The target was 2,3,4,5-tetrahydropyridine-2,6-dicarboxylate N-acetyltransferase from Bacillota, or possibly one domain of it: MYRIGVAVMGLKNFIPHSIKRYFRLLKLRKKYNNCVISSYLVQNNVKLGQGVGIMRNADIRDGVEIGDYSYVSPNTVIASGTIGKFTSIGYNCQIGMFEHPINYVSTSPNVYSNRNIFGFEETWNEVYKPPYIGNDVWIGSNAVILQGVKIGDGAIVAAGAVVTKDVEPFSIVGGVPAKFIKKRFNNEKIKQLVDLSWWNLSVEEIKRYKSIFESKENWNFIDLQTEH

The starting design was an 87-residue minibinder: GERFDRLFDRFEREVNRRLRDNLDRNDPDEELRRLLRQWGRQFLRRMRRVFRAEVESLEELREAARESMQAFFDLVDDLLDDYNDDD

Here is the predicted structure of the unmutated complex.
Amino acid sequence: MYRIGVAVMGLKNFIPHSIKRYFRLLKLRKKYNNCVISSYLVQNNVKLGQGVGIMRNADIRDGVEIGDYSYVSPNTVIASGTIGKFTSIGYNCQIGMFEHPINYVSTSPNVYSNRNIFGFEETWNEVYKPPYIGNDVWIGSNAVILQGVKIGDGAIVAAGAVVTKDVEPFSIVGGVPAKFIKKRFNNEKIKQLVDLSWWNLSVEEIKRYKSIFESKENWNFIDLQTEH
Amino acid sequence: GERFDRLFDRFEREVNRRLRDNLDRNDPDEELRRLLRQWGRQFLRRMRRVFRAEVESLEELREAARESMQAFFDLVDDLLDDYNDDD
Repeated sequence: MYRIGVAVMGLKNFIPHSIKRYFRLLKLRKKYNNCVISSYLVQNNVKLGQGVGIMRNADIRDGVEIGDYSYVSPNTVIASGTIGKFTSIGYNCQIGMFEHPINYVSTSPNVYSNRNIFGFEETWNEVYKPPYIGNDVWIGSNAVILQGVKIGDGAIVAAGAVVTKDVEPFSIVGGVPAKFIKKRFNNEKIKQLVDLSWWNLSVEEIKRYKSIFESKENWNFIDLQTEH
Repeated sequence: GERFDRLFDRFEREVNRRLRDNLDRNDPDEELRRLLRQWGRQFLRRMRRVFRAEVESLEELREAARESMQAFFDLVDDLLDDYNDDD
């Protein structure tokens, strides 16, 4: 009798992880009902704008902010950072990951962290300068974005790049470490995009530019001048 | 032995029936139905091992089956109440 009672009391620990994860996912979808949430790995203290997509197994840590209409592809980890609007983040990226000190005696969190095993005082903040990723940015799959990096509006980070330094707006960078490749547009077109900052417009305002957004590489906002 | 297997098979049928009734009543989505059926199978496998190892009489088996079923469905009911809570 008593042995069976102990076995039955252990049933709470028997709840499958798959069920716990599915209920976590349902709770997130209720909280972010204007988003598309397909991952249970979104922590409690994040900010998601409207229309944000968080895909399967994407891992979004506390303090992260993601602006309207951006999406995070499967298996990407965002450990820290602020992401703008209309930004596309590829598969398997690592953004703002926790860092270890490089100039302390030890690089082990078992020595320097608040969970160290020696009773030492905590001496290091693993997230000291979250990265900033702007609006209408494209981060290719398997990219790494270090802490302290600012990625300007409209930039493109090639797949597999390791970004260790700031990226100028509308620049394409790639490689390890990432280097400048080219600008997306000439200075006149970049000025049009910056002046308009279309990612800040309302949905109705964006719809008014339908023909320009549909015109492929031949776009020009100046061509909307009234004809005589 | 053989009496144990017959009594456990009866227990198994009752668990499956009650789980089916719970799923029909609460009408959860297809993914949750699949997960709960899988959990029911895992529960029964675990109870068969526990009862075979720990139960010393058929009367104890009957009591253990009743208690384990109540505990399992208390958990299932709590989860399904959370799923259906739109308040």

The site was a largely helical stretch at the target's N-terminus, where Ile4, Leu11, Ile19, Tyr22, Phe23 and Leu26 formed a hydrophobic surface together with the loop of Phe14, Ile15 and Pro16. The binder faced it with helices 2 and 3. All structures and effects on binding are computed estimates, untested by experiment.

## Step 1: p.Leu79Met

The p.Leu79Met variant's predicted affinity decreased. In helix 3 of the parent, the best design so far, Leu79 lay against the target's Ile19 and Phe23. Methionine is also hydrophobic, but its flexible, unbranched chain may have filled that space less well. The variant could not be placed reliably, so this remained an inference.

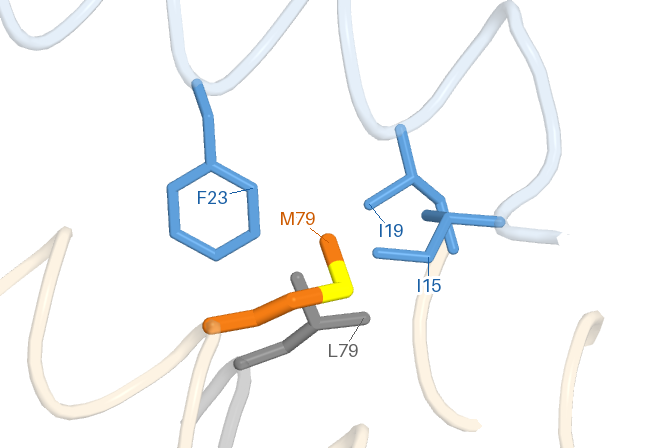
The p.Leu79Met substitution near target Ile15, Ile19 and Phe23, with the old side chain gray, the new one orange and target residues blue. The close-ups each come from a single predicted structure, whose polar contacts are dashed; a bond that most other predictions lack is treated as absent in the text.

## Step 2: p.Trp39Ala + p.Val55Ala

Introduced into the binder, p.Trp39Ala + p.Val55Ala severely compromised the modeled affinity. Trp39 in helix 2 had covered the target's Ile15, Pro16 and Ile19, while Val55, in a loop, met target Ile4. Alanine offers much less nonpolar surface than either. No convincing complex emerged, and the loss could not be apportioned between them.

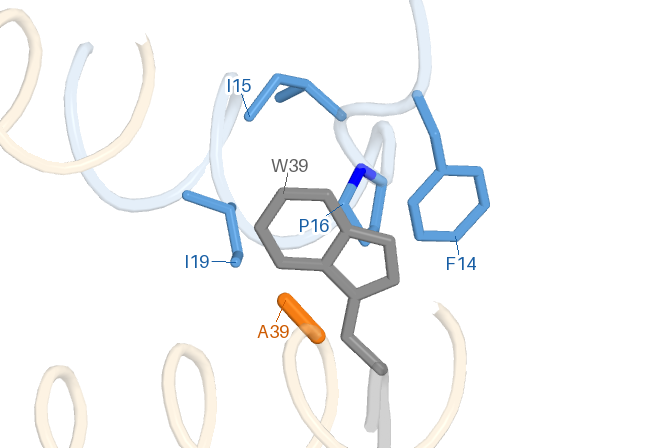
The p.Trp39Ala substitution with target Phe14, Ile15, Pro16 and Ile19.

## Step 3: p.Asp29Ser + p.Glu31Asp

With p.Asp29Ser + p.Glu31Asp, binding was predicted to be far poorer. Both original residues had rested against the target's Tyr22, and Asp29, in the loop before helix 2, also hydrogen-bonded to it. Shorter side chains may have fallen out of reach, although the variant's position was too uncertain to tell.

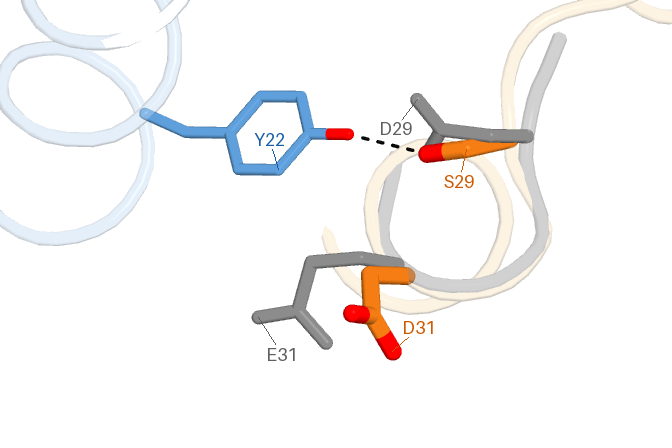
The p.Asp29Ser + p.Glu31Asp substitutions beside target Tyr22.

## Step 4: p.Asp87Asn

For predicted binding, p.Asp87Asn was beneficial. The binder's C-terminal aspartate had made no persistent contact, and the asparagine only grazed target Leu26. Removing a charge near a hydrophobic residue may have helped, but so marginal a contact explained little. This variant became the parent.

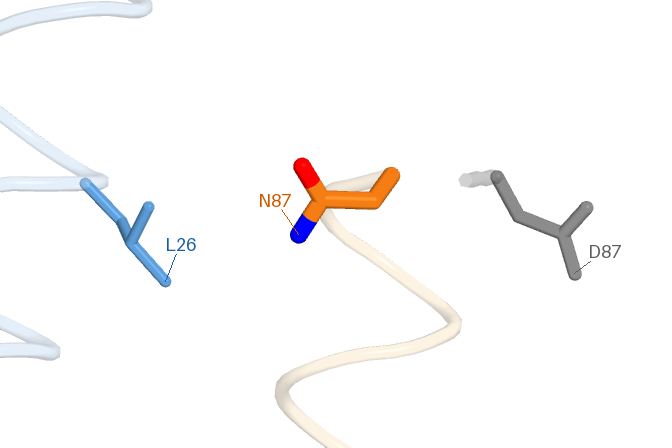
The p.Asp87Asn substitution near target Leu26, with the old binder superposed on the new pose.

## Step 5: p.Tyr83Leu

The computed affinity of the p.Tyr83Leu variant fell. Leucine at this helix 3 position kept tyrosine's contacts with target Phe23 and Leu26 and added a backbone hydrogen bond to Lys30, while binder Asp82 gained a salt bridge to target Lys27. However, binder Glu54 lost target Ile4, and binder Leu79 lost target Ile19. In this parent, those losses may have outweighed the polar gains, and Tyr83 stayed.

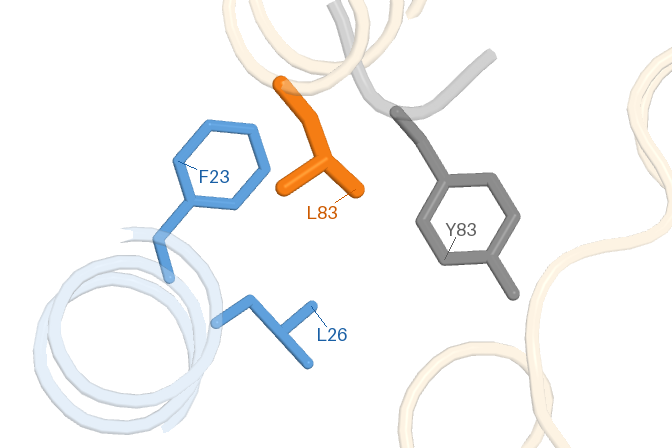
The p.Tyr83Leu substitution against target Phe23 and Leu26.

## Step 6: p.Ala53Arg

Introducing p.Ala53Arg left the expected affinity about the same. Neither side chain at this helix 2 position engaged the target consistently. The binder's neighboring Val50 and Glu54 slipped off target Ile4 at no evident cost, and the parent was retained.

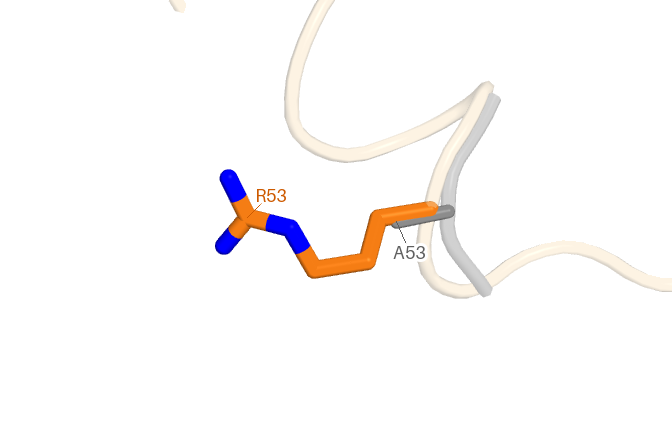
The p.Ala53Arg substitution, with no target residue close enough to draw.

## Step 7: p.Glu31Gln

Binding was likely to be poorer with p.Glu31Gln. Glutamine, similar in size but uncharged, still lay against target Tyr22 at the start of helix 2. Binder Val50 lost target Ile4, but that had been tolerated in step 6. The charge may have mattered, though the contacts did not show how.

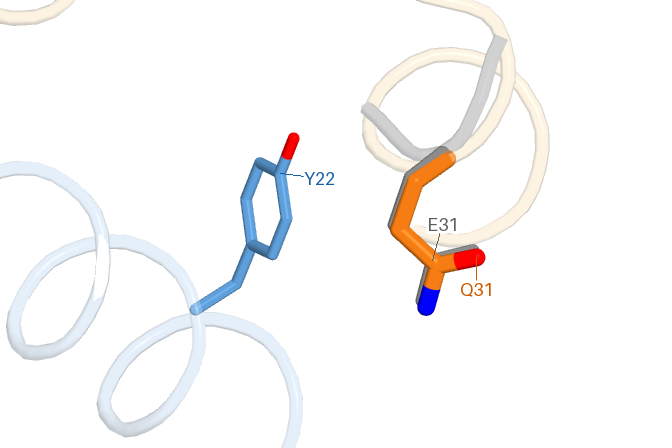
The p.Glu31Gln substitution beside target Tyr22.

## Step 8: p.Ala71Gly + p.Leu80Phe

As far as modeled binding went, p.Ala71Gly + p.Leu80Phe was favorable. In helix 3, Ala71 had brushed target Val8 and Leu11, and glycine brushed only Leu11. Leu80 had made no lasting contact, whereas phenylalanine reached target Phe23, a natural partner for an aromatic ring.

Elsewhere, binder Glu60, Leu75 and Asp82 picked up target Ile4, Ile15 and Lys27, respectively, the last through a salt bridge. Binder Val50 and Leu79 lost target Ile4 and Ile19. Neither substitution was tested alone, so the credit belonged to the pair, which was carried into the new parent.

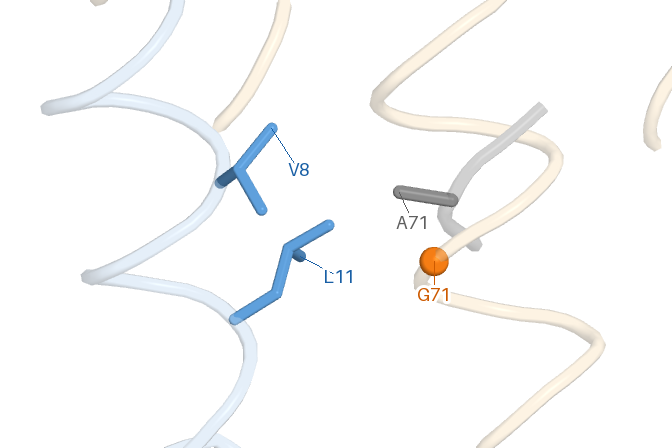
The p.Ala71Gly substitution near target Val8 and Leu11.

## Step 9: p.Gly1Ser

The p.Gly1Ser variant's predicted affinity was maintained. The binder's N-terminus had no stable target contact with either residue. Binder Glu60 let go of target Ile4, apparently harmlessly, and the substitution was not adopted.

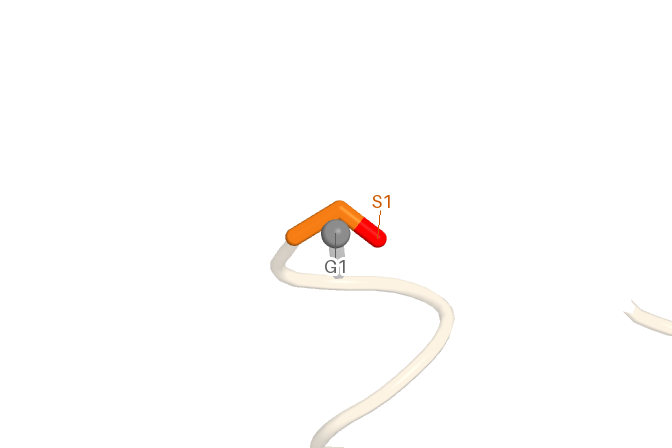
The p.Gly1Ser substitution, with no target residue near enough to show.

## Step 10: p.Trp39Met + p.Glu60Ile

Introducing p.Trp39Met + p.Glu60Ile greatly weakened the computed affinity. In this parent, Trp39 spanned target Phe14, Ile15, Pro16 and Ile19 and hydrogen-bonded to the Phe14 backbone, while Glu60 in helix 3 touched target Ile4. Methionine has neither the broad ring nor its NH donor. No trustworthy pose was obtained, as in step 2, which suggested a need for tryptophan, although both steps included another substitution.

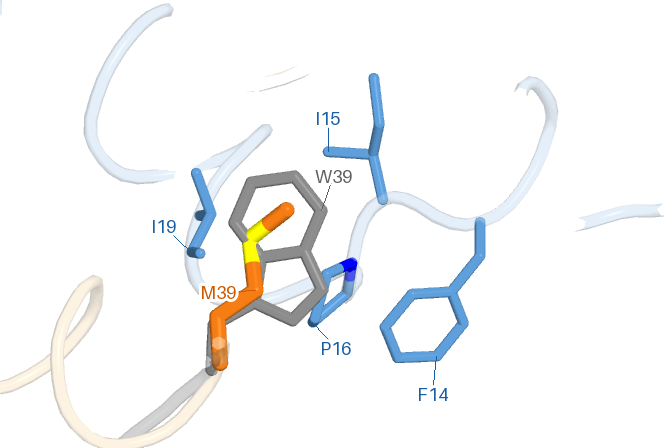
The p.Trp39Met substitution with target Phe14, Ile15, Pro16 and Ile19.

## Step 11: p.Phe43Trp

With p.Phe43Trp, binding was expected to be poorer. Phe43 in helix 2 had contacted target Leu11 and Phe14, but tryptophan kept only Leu11. Binder Trp39 and Gln42 also lost their packing with Phe14, and Glu60 left target Ile4. The larger ring may have disturbed the fit against the target's loop.

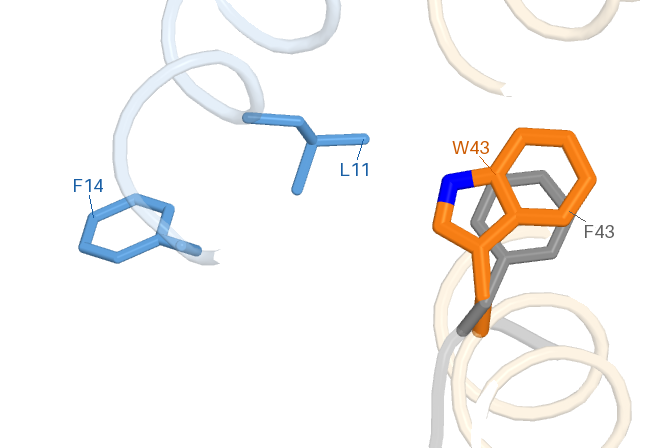
The p.Phe43Trp substitution near target Leu11 and Phe14.

## Step 12: p.Asn84Arg

In terms of predicted binding, p.Asn84Arg was neutral. At the end of helix 3, a glancing contact with target Lys30 became a backbone hydrogen bond, which need not depend on arginine's charged group. Binder Leu35 meanwhile lost target Ser18. The parent kept Asn84.

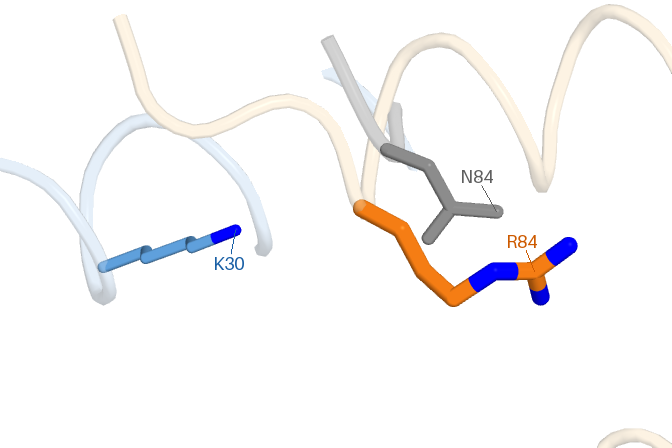
The p.Asn84Arg substitution beside target Lys30.

## Step 13: p.Leu32Ile + p.Glu63Asp

The modeled affinity of the p.Leu32Ile + p.Glu63Asp variant dropped sharply. Ile32 in helix 2 preserved leucine's contacts with target Tyr22 and Phe23 and added Leu26, while position 63 in helix 3 had no regular partner before or after. The contacts therefore did not explain the result. Both new residues suit helices less well than those they replaced, which may have contributed.

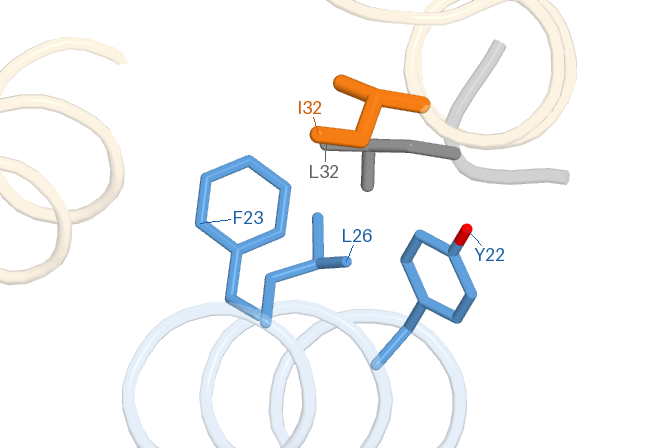
The p.Leu32Ile substitution among target Tyr22, Phe23 and Leu26.

## Step 14: p.Phe43Ala + p.Leu79Phe

Once introduced, p.Phe43Ala + p.Leu79Phe badly compromised the predicted affinity. Alanine removed the ring that had met target Leu11 and Phe14, and phenylalanine added bulk where Leu79 had met target Phe23. A cavity, crowding or both were plausible, but the binder's placement was too doubtful to decide.

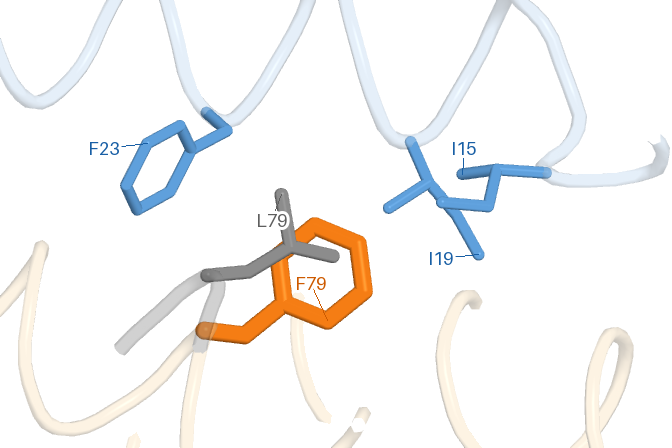
The p.Leu79Phe substitution near target Ile15, Ile19 and Phe23.

## Step 15: p.Tyr83Leu

When p.Tyr83Leu was made in the current parent, binding was predicted to be better. Like the tyrosine, leucine contacted target Phe23, Leu26 and Lys27 and made a backbone hydrogen bond to Lys30. Binder Leu35 and Gln42 lost target Ser18 and Phe14, respectively, so the contacts revealed no obvious gain.

The same substitution had been unfavorable in step 5, before Gly71 and Phe80 were present. Perhaps the smaller side chain fitted better once Phe80 also lay against target Phe23. It was carried forward.

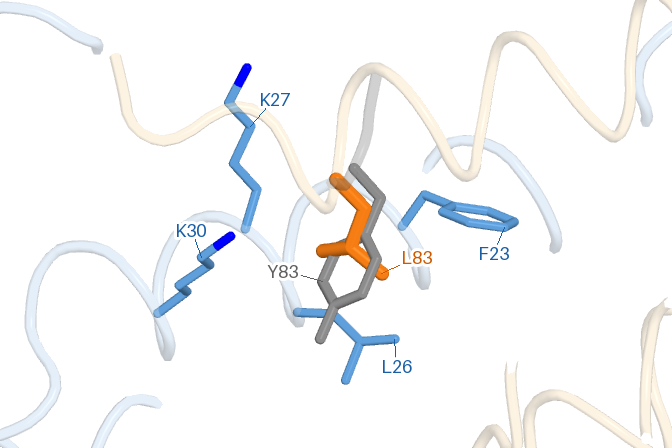
The p.Tyr83Leu substitution with target Phe23, Leu26, Lys27 and Lys30.

## The resulting design

The best design carried p.Ala71Gly + p.Leu80Phe + p.Tyr83Leu + p.Asp87Asn. Its interface was modeled with confidence, and its predicted binding was far better than that of the starting design.

Its sequence was: GERFDRLFDRFEREVNRRLRDNLDRNDPDEELRRLLRQWGRQFLRRMRRVFRAEVESLEELREAARESMQGFFDLVDDLFDDLNDDN

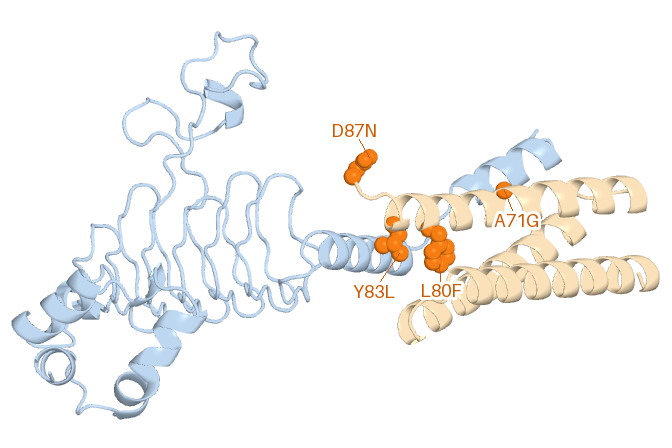
The final complex, with the target pale blue, the binder pale orange and side chains differing from the start as orange spheres.

## What the target wants

The predictions favored a closely fitted hydrophobic face. On helix 2, this meant tryptophan at 39 over target Ile15, Pro16 and Ile19, leucines at 32 and 35 against target Tyr22, and phenylalanine at 43, although that ring made no clear target contact in the final model. On helix 3, leucines at 75 and 79 met target Ile15, and Leu79, Phe80 and Leu83 gathered around target Phe23. Leucine at 83 was preferred only alongside Gly71 and Phe80.

Acidic binder residues bordered this face, with Asp29 and Glu31 at target Tyr22, and Asp82 and Asp86 forming salt bridges to target Lys27 and Lys30. The terminal position 87 did better with asparagine.

Substitutions at binder positions 1, 53 and 84 made little predicted difference. The models argued against methionine at 79, tryptophan at 43 and glutamine at 31. Less directly, since the evidence came from paired substitutions, they also discouraged replacing Trp39 or Leu32, shrinking Phe43, enlarging Leu79, or shortening the acidic side chains around target Tyr22.